Researcher: The target is Cmr5, a bacterial type III-B CRISPR protein: MSTKRIHEQVRAEDALAKVKLIRGTEDKYGSYVNSLPASIVMNGLGQAMATEASSKGEHKKLYDNLSTWLCGEDGPYRGGSDLLDSIVKNGQEDYLRAQAEALAWLNWHKKFCRAYLKQDGDRSD

The starting minibinder is: SDEAFEDALEKGENPLELIDDDEELLEAFRRAFRVYRRRGDTRSAAMFSEAARHIEARIRAAQ

Here is the predicted structure of the unmutated complex.
């Protein structure tokens, strides 16, 4: 008997679990999550994530959370050890799937950050 | 509707994608709770029930 779950729910579950692990810098992390989707749309997944990976603190945490998902068992780069490495080793079709997956994951992650994390006073609704 | 919400999820779409309002998000989390409860997915239902409580608390704190 199949027990397959809706992929959208698997994505949402991962996105929430990682919000619950955020400690001590909730406002900065949430702000970066709010900004990342636009950066991906404007600059592409590769450039946006290279910027996150080269930064410190909450940027690196966001990189790691998304990298782990995209390279994980349910992600487009399953079997990879790192997102940027996977991007350079794989082709355009996998890249476009990864970009779409990142945006879909971030959409859930953003909603859960909004519900769970303390945000800067300049956060808009 | 709950049915439209569930249909979107099954098509691989996030029915919350365009929600940018706390009140709408609260309702969407409550809808997700009902959908997953009806499907017998108690873990997912609990997940969204908890998320709904968090956003509700945020709404009340902003009053």

Where do they meet?

Modeller: The binder's second and third helices and an early loop cover a largely helical site. There the target presents aromatic W108, F112 and Y116, small A115, polar Q9, and charged K111 and R114. All structures and binding outcomes here are computed, not measured.

Researcher: True or false: H54->K would cost the binder some binding.

Modeller: True, predicted binding falls. In the third helix, lysine lies against target A115 and Y116 just as histidine does, so these contacts don't explain the loss.

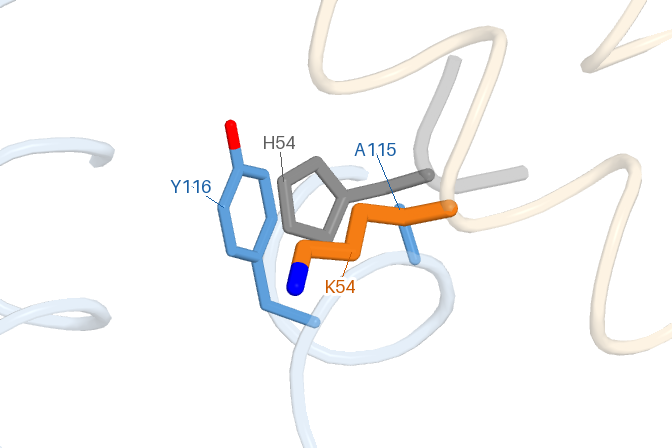
H54->K beside target A115 and Y116, with the old side chain gray, the new orange and target residues blue. Only one of the repeated predictions is pictured each time, with dashes for its possible hydrogen bonds; the text goes by what most predictions agree on, which may be fewer bonds.

Researcher: Is binding impaired by A51->W?

Modeller: Yes, severely, in the prediction. This third-helix alanine sits against target F112 and Y116, and with tryptophan the binder cannot be placed reliably. There is probably too little room for the rings.

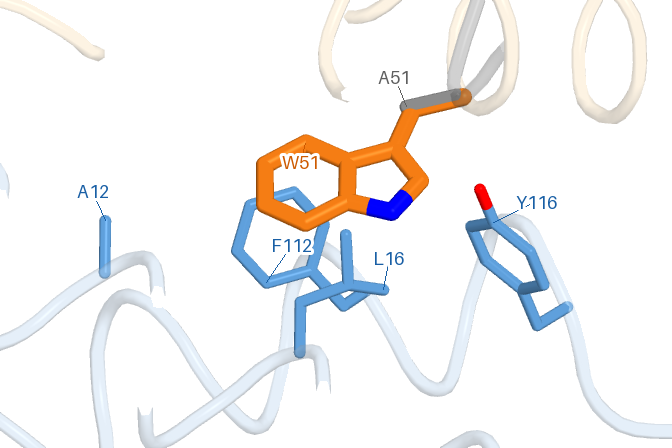
A51->W laid onto the parent's pose, with target A12, L16, F112 and Y116.

Researcher: Is the I55->L candidate worth pursuing?

Modeller: Yes, it is predicted to bind better and becomes the parent sequence. Both side chains touch target A115 from the third helix. Leucine's different branching may fit better, though the contacts don't show why.

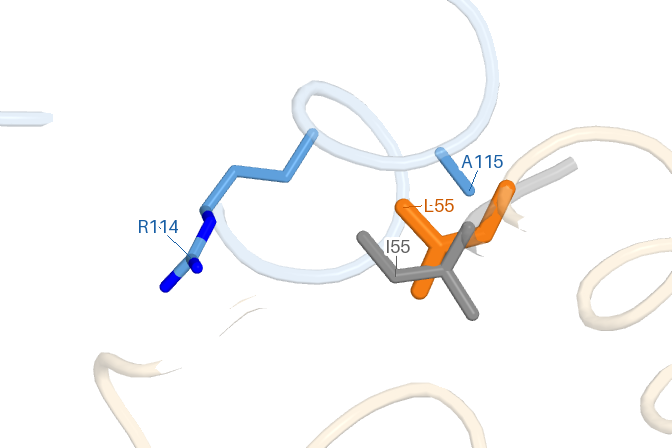
I55->L beside target R114 and A115.

Researcher: True or false: L55->F would weaken binding.

Modeller: True, modelled binding weakens. The ring reaches target R114 as well as A115, but binder E50 and R58 lose their packing against target Y116 and Q119, respectively. Its bulk may disturb its neighbours.

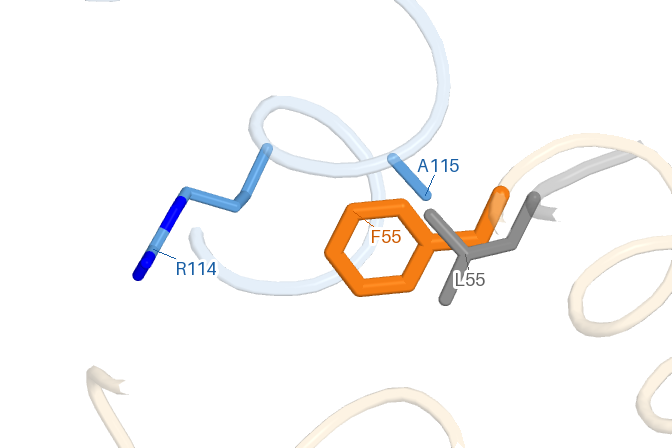
L55->F beside target R114 and A115.

Researcher: Does F29->V impair binding?

Modeller: Yes, the predicted loss is large. From the second helix, F29 rests against target K111 and F112. Valine yields no dependable pose, perhaps because it is too short to fill that space.

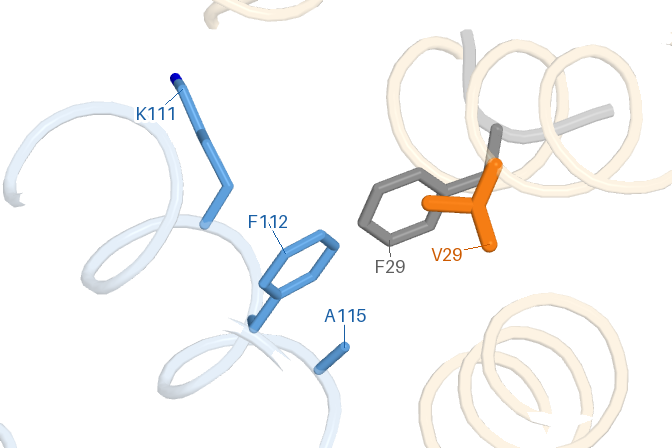
F29->V with target K111, F112 and A115.

Researcher: Is F29->K worth pursuing?

Modeller: No, it is expected to bind far worse, and its placement is uncertain. Lysine has length but no flat face, and would probably bring positive charge near target K111.

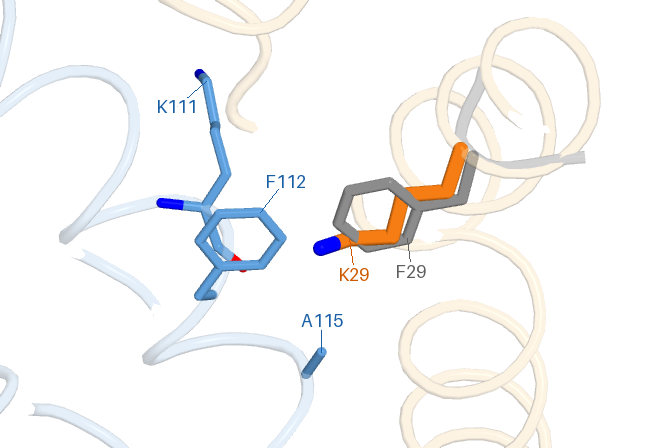
F29->K laid onto the parent's pose, with target K111, F112 and A115.

Researcher: True or false: F29->Y would cost some binding.

Modeller: True, computed binding drops. Tyrosine keeps the packing against target K111 and F112 and adds hydrogen bonds to their backbone. Those bonds may not repay the cost of burying a hydroxyl.

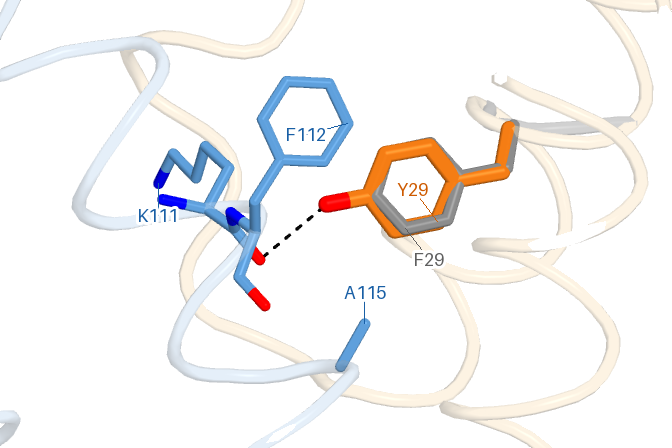
F29->Y with target K111, F112 and A115.

Researcher: Is binding impaired by Y36->L?

Modeller: No, it is predicted to stay about the same. The second-helix tyrosine hydrogen-bonds to target Q9, which leucine only grazes, so that bond seems dispensable.

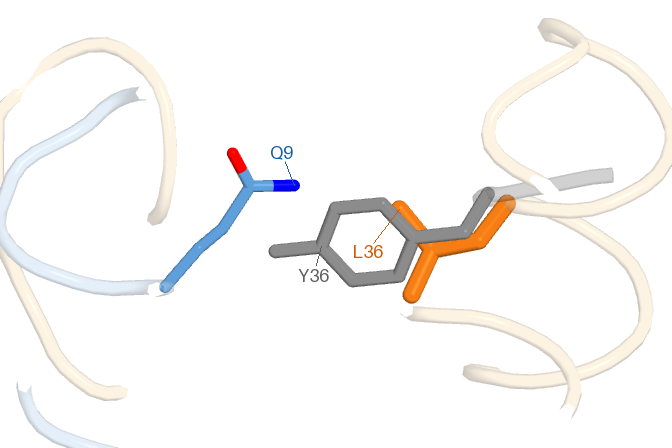
Y36->L beside target Q9.

Researcher: Is the R58->Y candidate worth following up?

Modeller: No, predicted binding is far worse. From the third helix, arginine hydrogen-bonds to the backbone of target R114, touches Q119 and forms a salt bridge with D122. Tyrosine merely leans on R114, and binder D20 loses its backbone hydrogen bond to that residue.

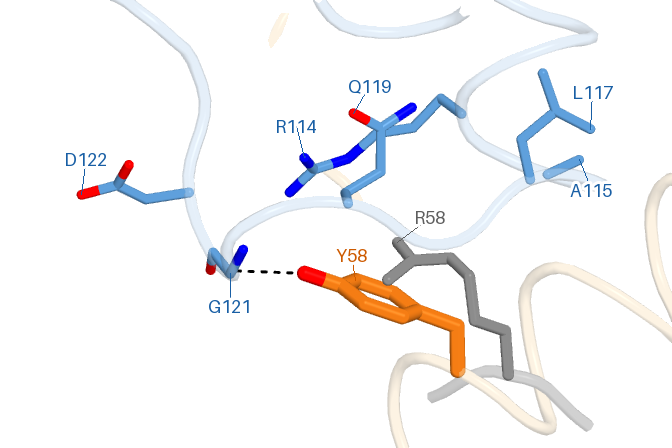
R58->Y with target R114, L117, Q119 and D122.

Researcher: True or false: F29->A would reduce binding.

Modeller: True, modelled binding drops sharply. No reliable pose emerges without the ring against target K111 and F112. All the replacements suggest that this spot prefers a large, nonpolar aromatic.

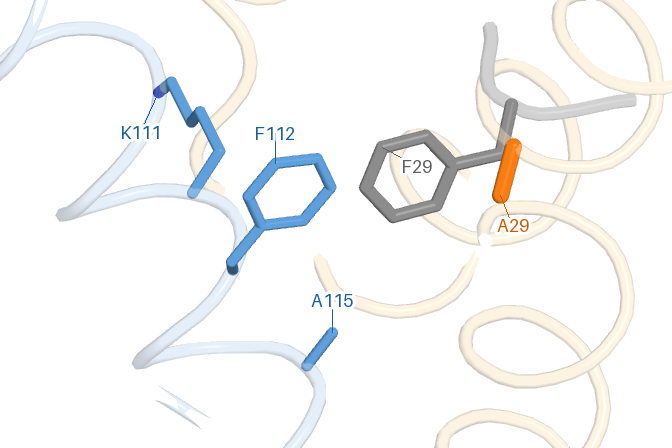
F29->A with target K111, F112 and A115.

Researcher: Does R58->F impair binding?

Modeller: Yes, greatly, by prediction. Phenylalanine touches target K118 and Q119 but gives up arginine's bonds to R114 and D122. Binder S44 also loses its hydrogen bond to target Q9. Ring packing seems a poor substitute for polar contacts here.

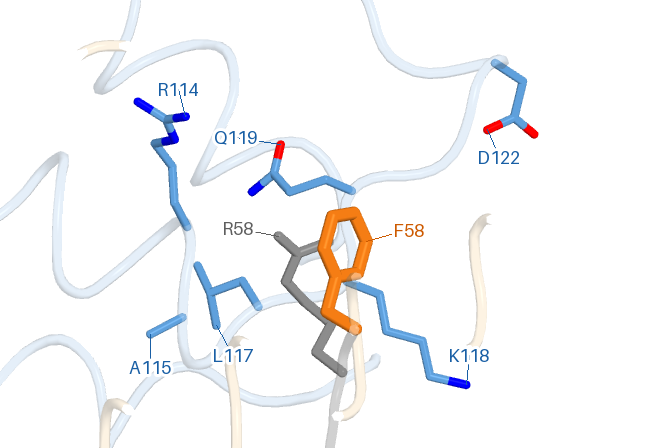
R58->F with target R114, K118, Q119 and D122.

Researcher: Is E17->D worth pursuing?

Modeller: No, it is expected to bind worse. This loop residue keeps its backbone hydrogen bond to target K111 and trades packing against N107 for a hydrogen bond. The longer glutamate may simply fit better.

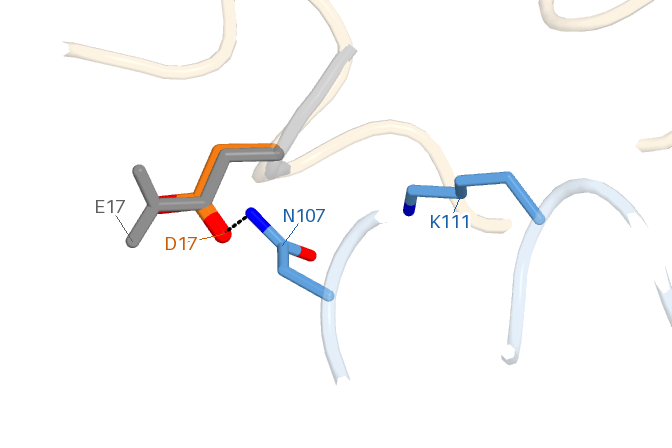
E17->D beside target N107 and K111.

Researcher: True or false: N14->Y would sacrifice binding.

Modeller: True, the computed loss is large. Asparagine lies against target W108, whereas tyrosine finds no stable contact. Binder L16 and E17 also lose contacts with target K111, and binder S44 its bond to Q9, suggesting that the ring displaces the binder's loop.

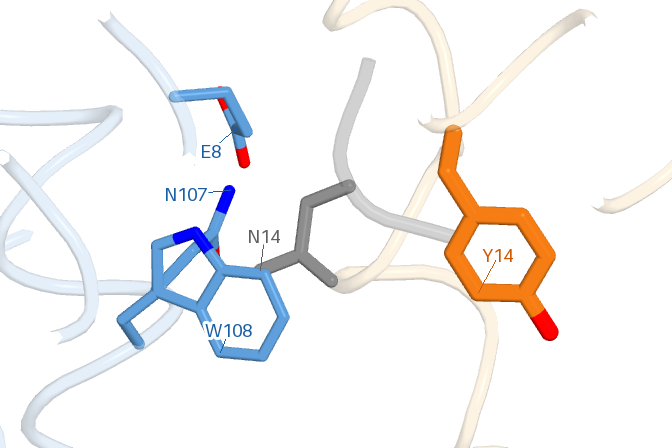
N14->Y with target E8, N107 and W108.

Researcher: Is binding impaired by M47->A?

Modeller: No, predicted binding is essentially preserved. The third-helix methionine covers target A12, E13 and L16, while alanine just brushes target L16 and Y116. That packing may contribute little, or a new contact between binder L9 and target E8 may compensate.

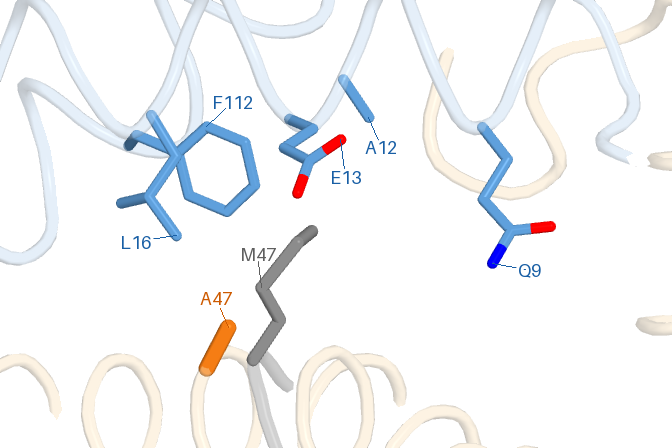
M47->A with target A12, E13 and L16.

Researcher: Is the L55->R candidate worth taking further?

Modeller: No, it binds far worse in the model. Arginine still touches target A115 and adds a hydrogen bond to the backbone of R114, but it also brings their positive charges together, which probably outweighs the bond.

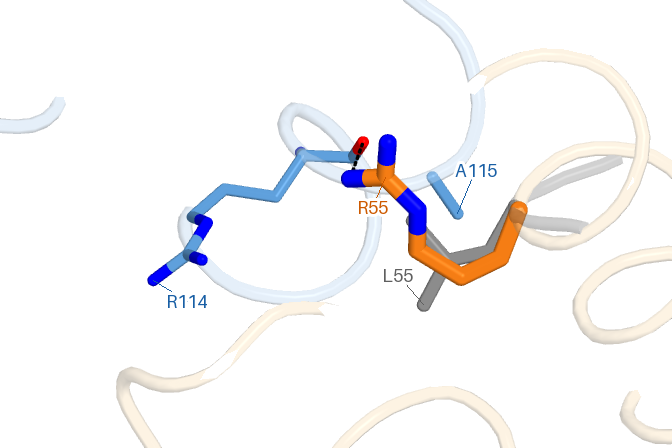
L55->R beside target R114 and A115.

Researcher: True or false: D41->Y would cost binding.

Modeller: True, predicted binding declines. The loop aspartate hardly reaches target Q9, while tyrosine contacts target R5 and Q9 and hydrogen-bonds to the backbone of K4. Target E13 gains a hydrogen bond from binder S44 but loses its salt bridge with binder R43, possibly a poor trade.

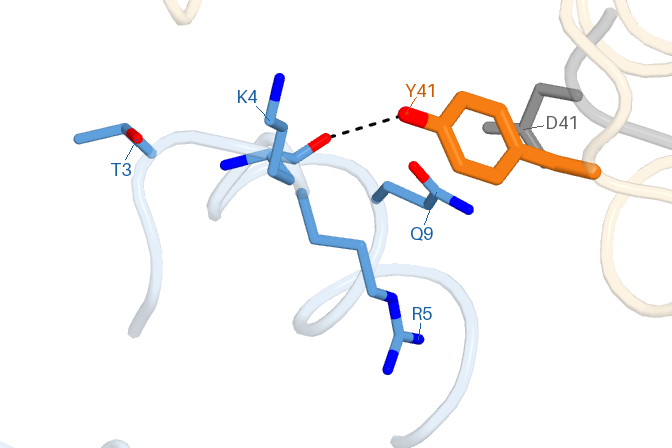
D41->Y with target T3, K4, R5 and Q9.

Researcher: Does F48->Y impair binding?

Modeller: Not at all; predicted binding is greatly enhanced, and this becomes the parent sequence. The third-helix ring stays against target W108 and F112, and now also touches and hydrogen-bonds to Q9. The hydroxyl probably suits this polar edge of the aromatic patch. Binder L9 also gains contacts with target E8 and W108, and binder E10 with target I6.

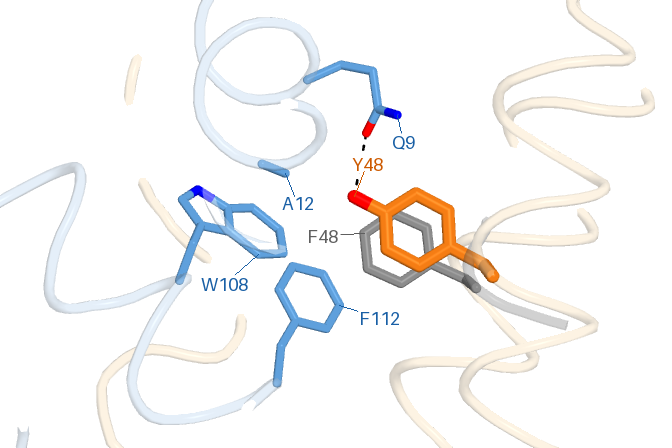
F48->Y with target Q9, A12, W108 and F112.

Researcher: Is R58->K worth pursuing?

Modeller: Not for binding, which is predicted to be about unchanged, so arginine stays. Lysine loses contact with target K118 but keeps the hydrogen bonds to the backbone of R114 and L117. A flexible, positively charged donor appears sufficient.

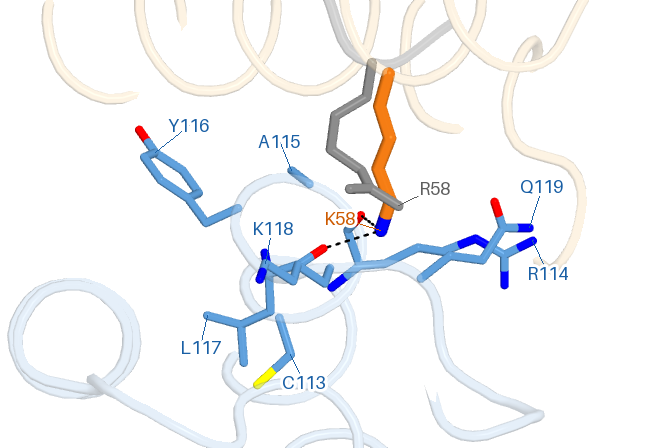
R58->K with target R114, L117 and K118.

Researcher: Which design is best overall?

Modeller: The one carrying I55->L + F48->Y, which has a confidently modelled interface and is predicted to bind far better than the start: SDEAFEDALEKGENPLELIDDDEELLEAFRRAFRVYRRRGDTRSAAMYSEAARHLEARIRAAQ

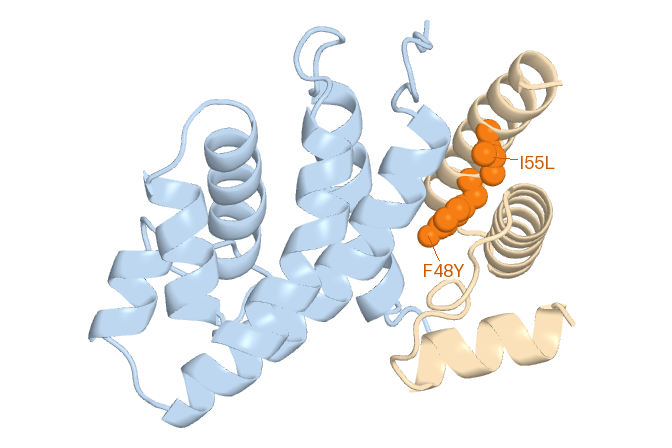
The final complex, with the target pale blue, the binder pale orange and the side chains from I55->L + F48->Y as orange spheres.

Researcher: What does this target want from a binder?

Modeller: The predictions favor a closely fitted core over target W108, F112, A115 and Y116. On the binder, that means phenylalanine at 29, a small residue such as alanine at 51, leucine at 55, and tyrosine at 48, where it can hydrogen-bond to target Q9. Around that core, they favor arginine or lysine at 58 to reach the target's backbone, and keeping binder N14, E17, D41 and H54 over the replacements tried. Positions 36 and 47 each tolerate a smaller side chain.

They argue against removing the ring at 29, adding bulk at 14, 51 or 55, placing aromatics at 58, or putting positive charge at 55 beside target R114. An extra hydrogen bond is no guarantee either: the same added hydroxyl improves predicted binding at 48 and weakens it at 29.